# Substitutions in an antibody Fv against a Bradyrhizobium cold shock domain

The starting design was an antibody Fv modelled against a cold shock domain-containing protein from Bradyrhizobium. All structures and binding effects here are a prediction model's best guesses, and none was measured.

Target sequence: MPKGMVKLFKEDKGFGFIKPDTGGEDIFFHVTSLLPGVTPRPGDRVTFELGVDRRTGRSRADKVMMG

Starting design: VH: EVQLVESGGGLVQPGGSLRLSCAASGFTLRRHIMNWVRQAPGKGLEWVGEIGNIGGTVTTHYAESVKGRFTISRDDSKNSLYLQMNSLKTEDTAVYYCARVGGSKYLSYWGESPTDPWGQGTTVTVSS VL: DIVMTQTPLSLSVTPGQPASISCKSSQSLLDYDGKNLLNWVLQKPGQSPQRLIYEASKRDSGVPDRFSGSGSGTDFTLKISRVEAEDVGVYYCMQSDEPLTFGQGTKLEIK

Modelled complex:
Amino acid sequence: MPKGMVKLFKEDKGFGFIKPDTGGEDIFFHVTSLLPGVTPRPGDRVTFELGVDRRTGRSRADKVMMG
Amino acid sequence: EVQLVESGGGLVQPGGSLRLSCAASGFTLRRHIMNWVRQAPGKGLEWVGEIGNIGGTVTTHYAESVKGRFTISRDDSKNSLYLQMNSLKTEDTAVYYCARVGGSKYLSYWGESPTDPWGQGTTVTVSS
Amino acid sequence: DIVMTQTPLSLSVTPGQPASISCKSSQSLLDYDGKNLLNWVLQKPGQSPQRLIYEASKRDSGVPDRFSGSGSGTDFTLKISRVEAEDVGVYYCMQSDEPLTFGQGTKLEIK
């Protein structure tokens, strides 16, 4: 399962970015992709699934969980 | 500013091969899902295939009608998209478009326009 | 595959009158943020397709406000409040939630 560190979370806009452990581009996530009870803060370790965001063509993090 | 230009169309016999090109300007092609879409004479739009990325890994998907015969590729150094068409059939006769589709205002976070550019099309005729 | 069904397939409209085109998808087009990945595309005679509406209801830049999109989930509508001569062409609904699929198109003509 891909892992990374929360780089940024704009709570008022409902999205954030994860710095993946494997390097490369930061991974976009939307708050609706957070598993229940997840409240990400910059520096938090997360595990997630990779998908594609068809509105940007970029990778997207799905099913984001702490750890 | 954002443009797509197709080329490489022509007349080819059934069973032949042809390679279409699509040159992109005004955006970095490899960052997006890119599509080939075709339109047979007097018919509607038909998706042919796409190329994109998940986590830096190139992904491709094809319509069942072309799977195994067509291959989409890109050359990042030339900012260009290609469609290699093999084992051509008369039903492949169409205008072929390359397109970036589904763009939204989320693109502004990467400094990109939310447009959906289409090329002008290139005509492929498969005939005896 | 997501099947897109468009009705009617043909419209003949007196200038200044409204037009309405329906599009139904075989499955929901809602994305993670409640947006519908449904697009309306116009192909004018002799031209390449161009996007009019994205996310079901948002007009693309330069599209006149007489065009409006609505609907959610599986049922979508494009309306033109007052058809003008420059509106002639074929209108396609297109989903972008998966690899693209198109409706069969609606040909709009002026009578």
């Amino acid at each position: 399962m891909p892992k990374g560190m929360v780089k940024l979370f704009k709570e008022d806009k409902g999205f954030g970015f994860i710095k993946p452990d494997t390097g490369g581009e930061d991974i976009f996530f939307h708050v609706t992709s957070l598993l229940p009870g997840v409240t990400p803060r910059p520096g938090d370790r997360v595990t997630f699934e990779l998908g594609v965001d068809r509105r940007t063509g970029r990778s997207r993090a799905d099913k984001v969980m702490m750890g | 500013e954002v443009q797509l230009v197709e080329s490489g169309g022509g007349l080819v016999q059934p069973g032949g091969s042809l390679r279409l090109s699509c040159a992109a300007s005004g955006f970095t092609l490899r960052r997006h899902i890119m599509n080939w879409v075709r339109q047979a004479p007097g018919k509607g739009l038909e998706w042919v295939g796409e190329i994109g990325n998940i986590g830096g890994t190139v992904t491709t998907h094809y319509a069942e009608s072309v799977k195994g015969r067509f291959t989409i590729s890109r050359d990042d150094s030339k900012n260009s998209l290609y469609l290699q068409m093999n084992s051509l059939k008369t039903e492949d006769t169409a205008v072929y478009y390359c397109a970036r589709v589904g763009g939204s205002k989320y693109l502004s976070y990467w400094g990109e326009s939310p447009t959906d550019p289409w090329g002008q099309g290139t005509t492929v005729t498969v005939s005896s | 595959d997501i099947v897109m069904t468009q009705t009617p397939l043909s419209l003949s409209v007196t200038p200044g009158q409204p037009a309405s085109i329906s599009c139904k998808s075989s499955q929901s087009l809602l994305d993670y943020d409640g947006k519908n990945l449904l697009n309306w595309v116009l192909q004018k005679p002799g031209q390449s397709p161009q996007r009019l509406i994205y996310e079901a209801s948002k007009r693309d830049s330069g599209v006149p406000d007489r065009f409006s999109g609505s609907g959610s989930g599986t049922d979508f509508t494009l309306k033109i409040s007052r058809v003008e001569a420059e509106d002639v062409g074929v209108y396609y609904c297109m989903q972008s939630d998966e690899p693209l699929t198109f409706g069969q198109g609606t040909k709009l003509e002026i009578k």

Numbering runs sequentially along each chain, without an antibody scheme. The Fv sat around the target's Arg54–Arg55–Thr56 loop and its flanking strands. Target Arg54 formed a salt bridge with heavy-chain Glu50, target Arg58 with heavy-chain Glu112, and target Arg55 with light-chain Asp31, Asp33 and Glu55. Nearby, heavy-chain Tyr106, Tyr109 and Trp110 covered an aromatic patch formed by target Phe15, Phe17 and Phe28. Each design below was built on the incumbent, the best design up to that point, and compared with it.

## Light-chain Pro99Tyr

Light-chain Pro99, in CDR-L3, only grazed target Arg54. Following Pro99Tyr, the complex was predicted to be about equally stable, and the starting design remained the incumbent.

The tyrosine was just as marginal against Arg54, suggesting that its added bulk found little to engage. Hydrogen bonds appeared between the heavy chain and the backbone of target Arg55, Thr56 and Gly57, without a net benefit.

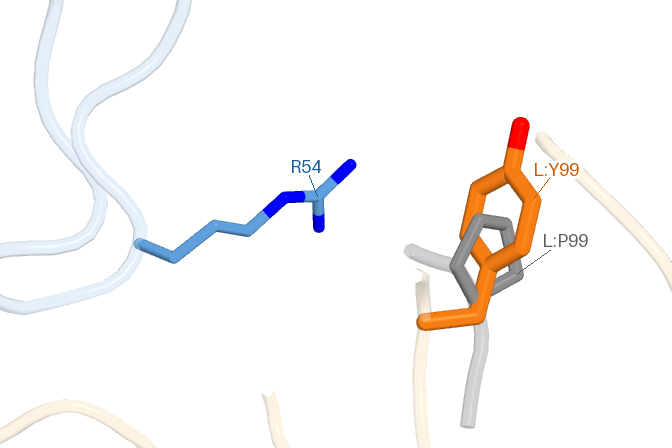
Light-chain Pro99Tyr beside target Arg54, with the old side chain in gray, the new one in orange and the target in blue. In every panel, a dashed line is a polar contact in that particular model; the description keeps to bonds found in a majority of the models.

## Heavy-chain Ser104Glu

Heavy-chain Ser104, in CDR-H3, lay against target Arg55, and their backbones shared a hydrogen bond. Next to the incumbent, the Ser104Glu design was predicted to bind far worse, and it was dropped.

The model could not place it reliably. An acid beside an arginine looks attractive, but Arg55 already had acidic partners from the light chain, and another carboxylate may have crowded and repelled them.

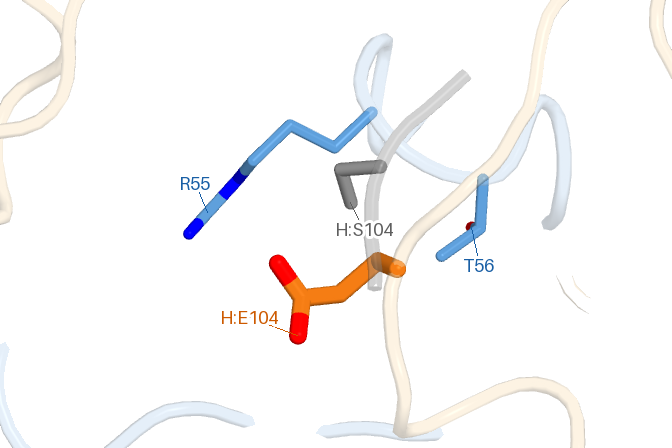
Heavy-chain Ser104Glu with target Arg55 and Thr56.

## Heavy-chain Ser104Asp

This design put a shorter acid in place of the same serine against target Arg55. The computed verdict was destabilizing for binding, so serine stayed.

Again the pose was uncertain. The penalty was smaller than with glutamate, which would fit an unwelcome charge made worse by a longer side chain.

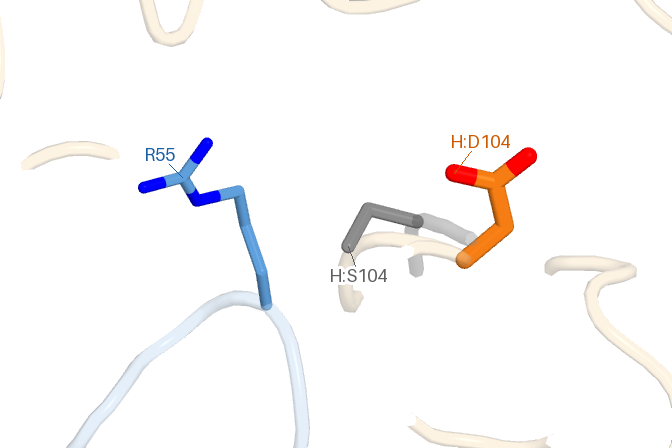
Heavy-chain Ser104Asp, laid onto the earlier design's pose, beside target Arg55.

## Heavy-chain His32Leu

Heavy-chain His32, in CDR-H1, made glancing contact with target Thr56, Gly57 and Arg58. His32Leu came out as probably a worse binder in the prediction and was set aside.

No dependable pose showed what leucine touched. Its branched side chain may have fitted this spot less well than a flat ring.

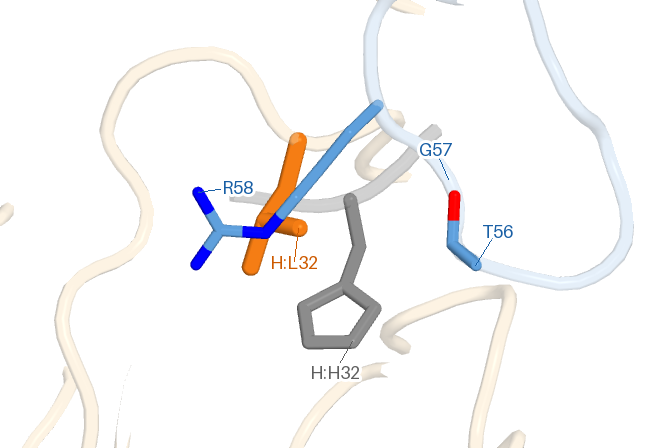
Heavy-chain His32Leu with target Thr56, Gly57 and Arg58.

## Heavy-chain Gly102Val

Heavy-chain Gly102, in CDR-H3, scarcely reached target Arg54 and Arg55. Once Gly102Val was made, the binder was expected to grip the target more tightly, and this design became the incumbent.

Valine nestled against target Thr56, probably filling space that glycine had left empty. Heavy-chain Ile33 and Asn53 gained backbone hydrogen bonds to target Gly57 and Ser59, respectively. Light-chain Tyr32 gained packing against target Asp53 but lost a hydrogen bond to target Arg55.

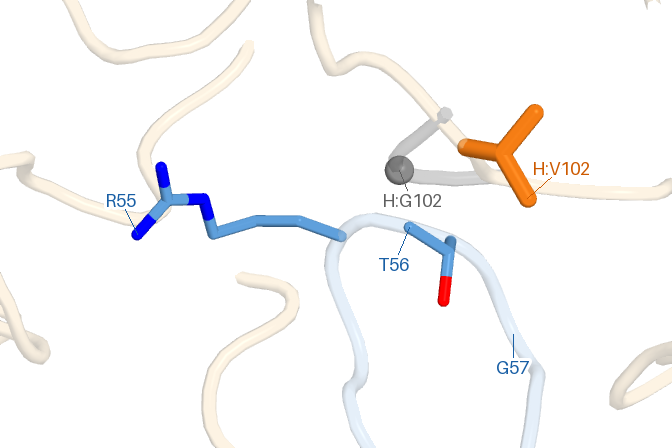
Heavy-chain Gly102Val, with the old binder laid onto the new pose, near target Arg55, Thr56 and Gly57.

## Heavy-chain Arg30Gln + light-chain Asp31His

Heavy-chain Arg30 had no lasting contact with the target. Light-chain Asp31 formed a salt bridge with target Arg55 but also lay near the like charge of target Asp53. Together, the substitutions were expected to weaken binding, and neither was kept.

The glutamine found no steady partner either, while the histidine rested on Arg55 without a salt bridge. Losing that bridge plausibly outweighed any relief from repulsion, although the substitutions were not tested separately.

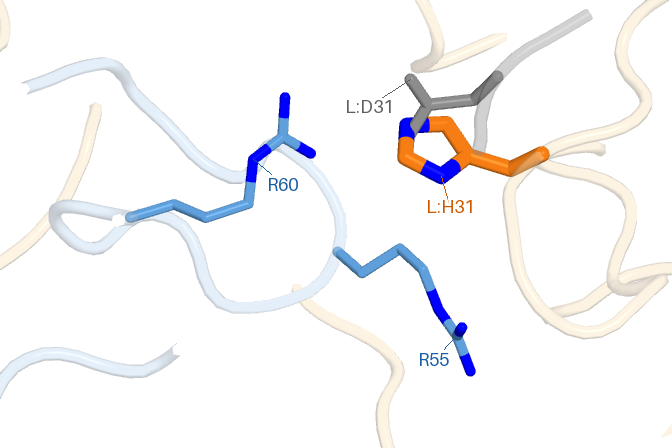
Light-chain Asp31His with target Arg55 and Arg60.

## Light-chain Asp31Tyr + Ser96Tyr

Tyrosines replaced both light-chain Asp31, the partner of target Arg55, and light-chain Ser96, which brushed target Arg54 from CDR-L3. Following these substitutions, the modelled complex was less stable, and the incumbent stood.

Light-chain Tyr31 leaned on target Arg54 and Arg55 and hydrogen-bonded to the Arg54 backbone and to target Arg60. Light-chain Tyr96 remained peripheral. The salt bridge was gone, and light-chain Tyr32 lost its packing and backbone hydrogen bond with Arg55. The new contacts apparently did not repay those losses, though either substitution could have contributed.

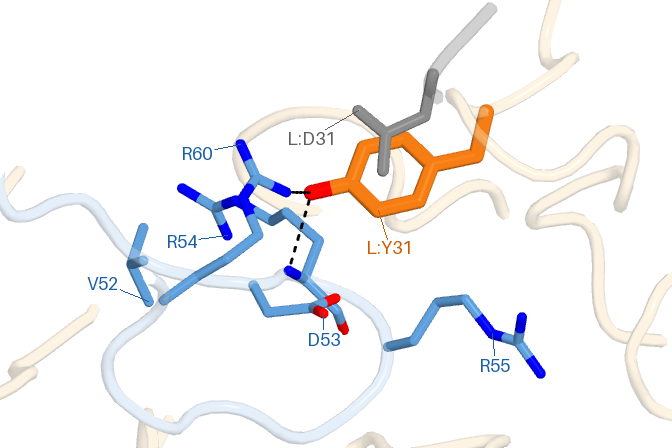
Light-chain Asp31Tyr among target Asp53, Arg54, Arg55 and Arg60.

## Heavy-chain Arg31Gly + Ile33Ala

In the incumbent, heavy-chain Arg31 formed a salt bridge with target Glu25 and lay against target Arg58 despite their like charges. Heavy-chain Ile33 contacted target Val52, Arg54 and Gly57, sharing a backbone hydrogen bond with the last. Next to the incumbent, the design with both side chains trimmed was predicted to bind far worse and was discarded.

Its placement was unreliable. Removing a charge pair and a hydrophobic contact together probably left CDR-H1 little to hold on with, but their shares of the loss are unknown.

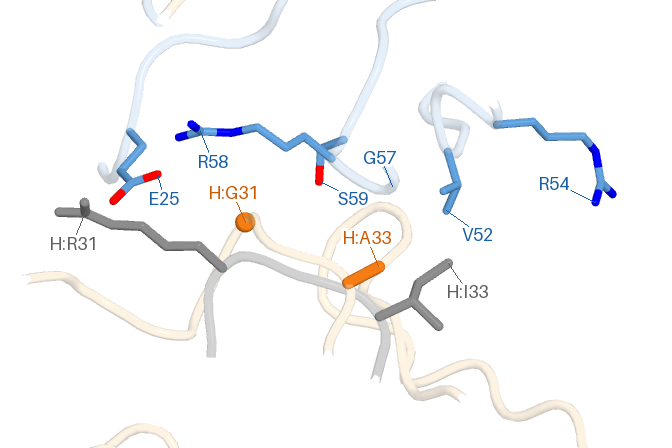
Heavy-chain Arg31Gly + Ile33Ala with target Glu25, Val52, Arg54, Gly57 and Arg58.

## Heavy-chain Trp110Gln

Heavy-chain Trp110, in CDR-H3, touched target Phe17, Phe28, Thr56 and Arg58. The change to glutamine was computed to be strongly destabilizing for binding and was not carried forward.

The model settled on no trustworthy arrangement. The broad indole had linked the aromatic patch to the arginine-bearing loop, a span that a smaller polar amide presumably could not cover.

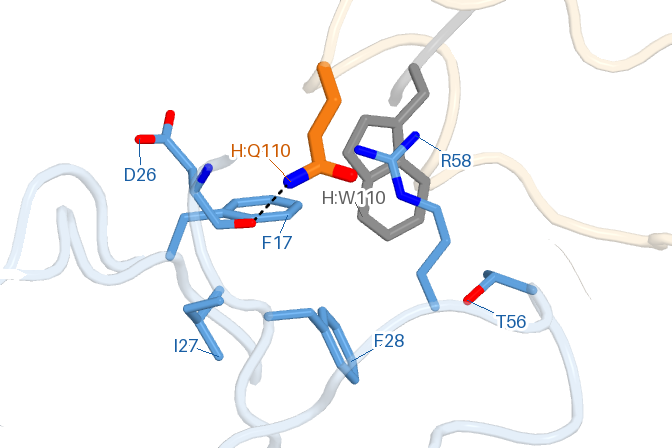
Heavy-chain Trp110Gln with target Phe17, Phe28, Thr56 and Arg58.

## Heavy-chain Gly55Asn + Leu107Ile

Heavy-chain Gly55, in CDR-H2, hydrogen-bonded through its backbone to target Ser59, while heavy-chain Leu107, in CDR-H3, rested on target Thr56. The prediction marked this pair of substitutions as probably a much worse binder, and the incumbent was retained.

The pose was too uncertain for contacts to explain this. Glycine may have allowed a tight turn, or isoleucine's branching near the backbone may have disturbed the fit at Thr56.

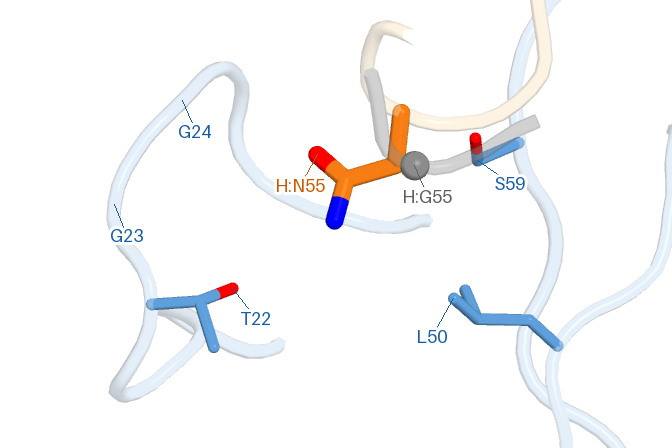
Heavy-chain Gly55Asn with target Thr22, Gly23, Gly24, Leu50 and Ser59.

## Heavy-chain Trp110Asp

Here an acid replaced the tryptophan lying between the target's aromatic patch and its positively charged Arg58. With Trp110Asp made, the binder was expected to hold the target far more loosely, so tryptophan stayed.

No reliable pose emerged. As with glutamine, the likely cost was the lost ring surface, and placing a charge against phenylalanines could have added to it.

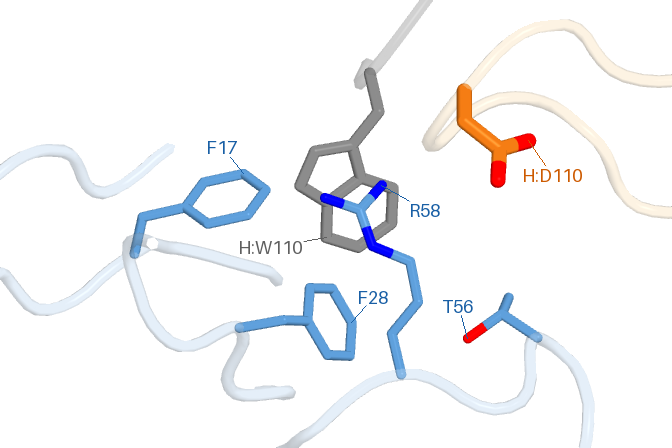
Heavy-chain Trp110Asp with target Phe17, Phe28, Thr56 and Arg58.

## Heavy-chain His32Phe

In the incumbent, heavy-chain His32 hydrogen-bonded to the backbone of target Thr56 and lay against target Arg58. His32Phe was expected to improve binding, and it joined Gly102Val in the new incumbent.

Phenylalanine pressed against target Gly57 and Arg58. The histidine's hydrogen bond disappeared, as did that between heavy-chain Asn53 and target Ser59. Since leucine had fared worse here, albeit in an earlier background, a flat aromatic face probably mattered more than hydrophobicity alone. Glycine leaves its backbone exposed for such a ring to lie on.

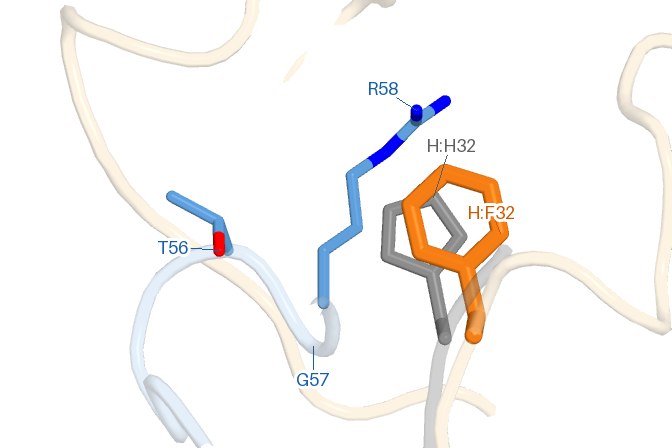
Heavy-chain His32Phe with target Thr56, Gly57 and Arg58.

## Heavy-chain Tyr106Phe

Heavy-chain Tyr106, in CDR-H3, now sat against target Phe15 and Phe28. Following Tyr106Phe, which removed only a hydroxyl, the complex was predicted to be far less stable, and tyrosine was kept.

Phenylalanine touched the same target rings, and heavy-chain Asn53 regained its hydrogen bond to target Ser59. The contacts did not explain the loss.

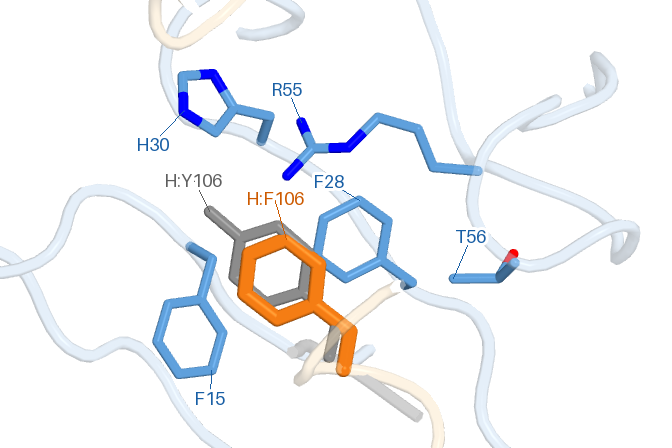
Heavy-chain Tyr106Phe near target Phe15, Phe28, His30, Arg55 and Thr56.

## Heavy-chain Ile33Leu + Gly52Ser

Heavy-chain Ile33 contacted target Val52, Arg54 and Gly57, whereas heavy-chain Gly52, in CDR-H2, had no consistent target partner. Compared with the incumbent, this design was predicted to bind better, and both substitutions were carried forward.

Leucine kept the packing against Arg54 and Gly57 and the backbone hydrogen bond to Gly57, but let go of Val52. The serine made no steady target contact. Heavy-chain Gly55 lost its hydrogen bond to target Ser59, and light-chain Asp31 was no longer close to target Asp53. A small reseating that eased this repulsion might account for the gain, but neither substitution can be credited alone.

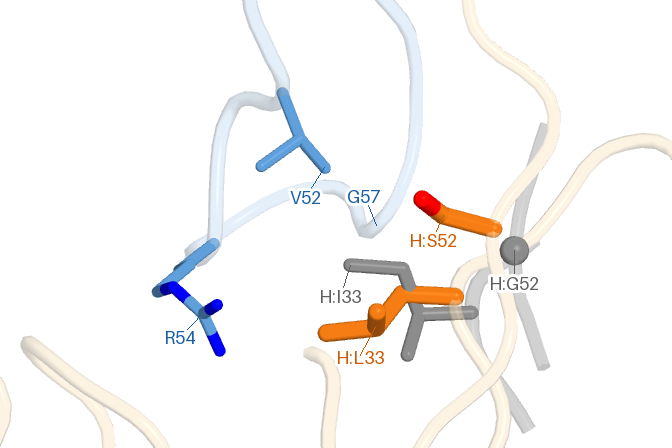
Heavy-chain Ile33Leu + Gly52Ser with target Val52, Arg54 and Gly57.

## Light-chain Tyr32Pro

Light-chain Tyr32, in CDR-L1, was tucked among target Phe28, His30, Asp53, Arg55 and Arg60. It hydrogen-bonded to Asp53 and, through its backbone, to Arg55. The computed verdict on Tyr32Pro was strongly destabilizing for binding, and the design was dropped.

Proline only skimmed target Thr32. Light-chain Asp33 picked up hydrogen bonds to target His30 and Thr32, but heavy-chain Leu33, heavy-chain Trp110 and light-chain Asp31 each lost some packing. Proline lacks both tyrosine's reach and a backbone NH, so it probably could not serve this site.

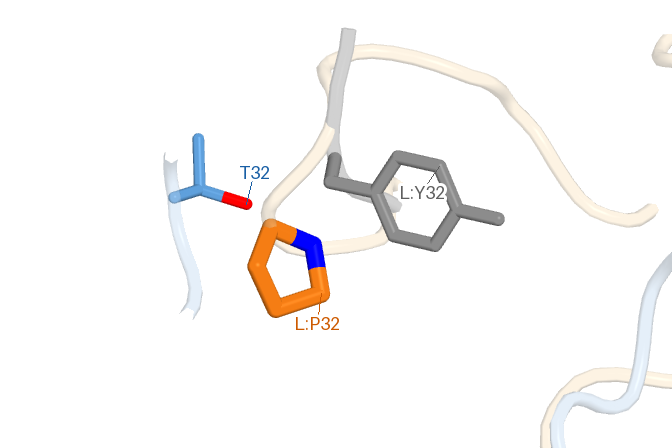
Light-chain Tyr32Pro, with the old binder laid onto the new pose, beside target Thr32.

## Light-chain Tyr32His

A smaller polar ring replaced the same tyrosine, which spanned the gap from target Phe28 and His30 to Asp53 and Arg55. Tyr32His was modelled as probably a much worse binder and was not adopted.

Histidine touched and hydrogen-bonded to target Arg60 and made a backbone hydrogen bond to target Thr32, but it lost the tyrosine's other partners. New hydrogen bonds from light-chain Asp33 and heavy-chain Asn53 did not compensate. Together with proline, this suggested that the site needed tyrosine's full length, and perhaps its hydroxyl.

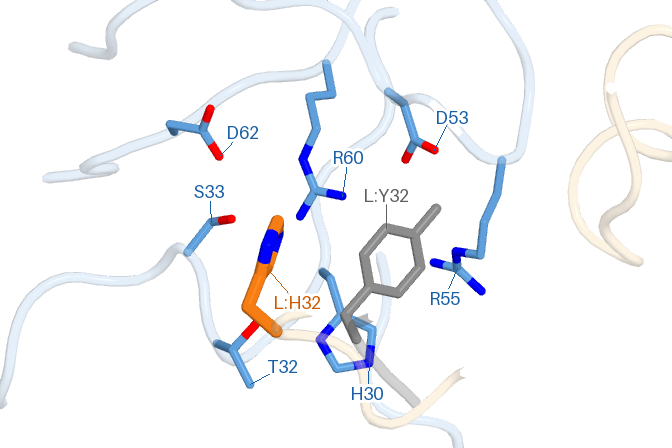
Light-chain Tyr32His among target His30, Thr32, Asp53, Arg55 and Arg60.

## Heavy-chain His32Phe + Ile33Leu + Gly52Ser + Gly102Val

The best design overall carried these heavy-chain substitutions and an unchanged light chain. It was predicted to bind far better than the starting design, and its interface was modelled with confidence.

Final design: VH: EVQLVESGGGLVQPGGSLRLSCAASGFTLRRFLMNWVRQAPGKGLEWVGEISNIGGTVTTHYAESVKGRFTISRDDSKNSLYLQMNSLKTEDTAVYYCARVVGSKYLSYWGESPTDPWGQGTTVTVSS VL: DIVMTQTPLSLSVTPGQPASISCKSSQSLLDYDGKNLLNWVLQKPGQSPQRLIYEASKRDSGVPDRFSGSGSGTDFTLKISRVEAEDVGVYYCMQSDEPLTFGQGTKLEIK

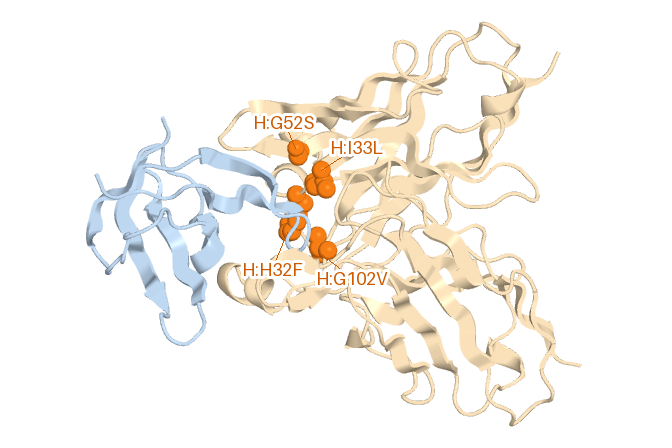
The final complex, with the target in pale blue, the binder in pale orange and the side chains that differ from the start as orange spheres.

## What this target wants from a binder

The predictions favored acidic partners for the target's arginines: heavy-chain Glu50 for Arg54, heavy-chain Glu112 for Arg58, and light-chain Asp31, Asp33 and Glu55 for Arg55. They also favored large aromatics over the target's exposed strands. Heavy-chain Tyr106, Tyr109 and Trp110 covered the phenylalanine patch, and light-chain Tyr32 linked its edge to target Asp53 and Arg55.

The clearest predicted gains came from closer nonpolar packing along target Thr56 to Arg58, with valine at heavy-chain 102 and a flat ring at heavy-chain 32. Leucine at heavy-chain 33, which preserved the backbone bond to target Gly57, was favored in combination with serine at heavy-chain 52.

The predictions argued against acids at heavy-chain 104, leucine at heavy-chain 32, small polar residues at heavy-chain 110, shrinking light-chain Tyr32, and even removing the hydroxyl of heavy-chain Tyr106. On the less direct evidence of paired substitutions, they also discouraged replacing light-chain Asp31, trimming heavy-chain Arg31 and Ile33 together, and combining heavy-chain Gly55Asn with Leu107Ile.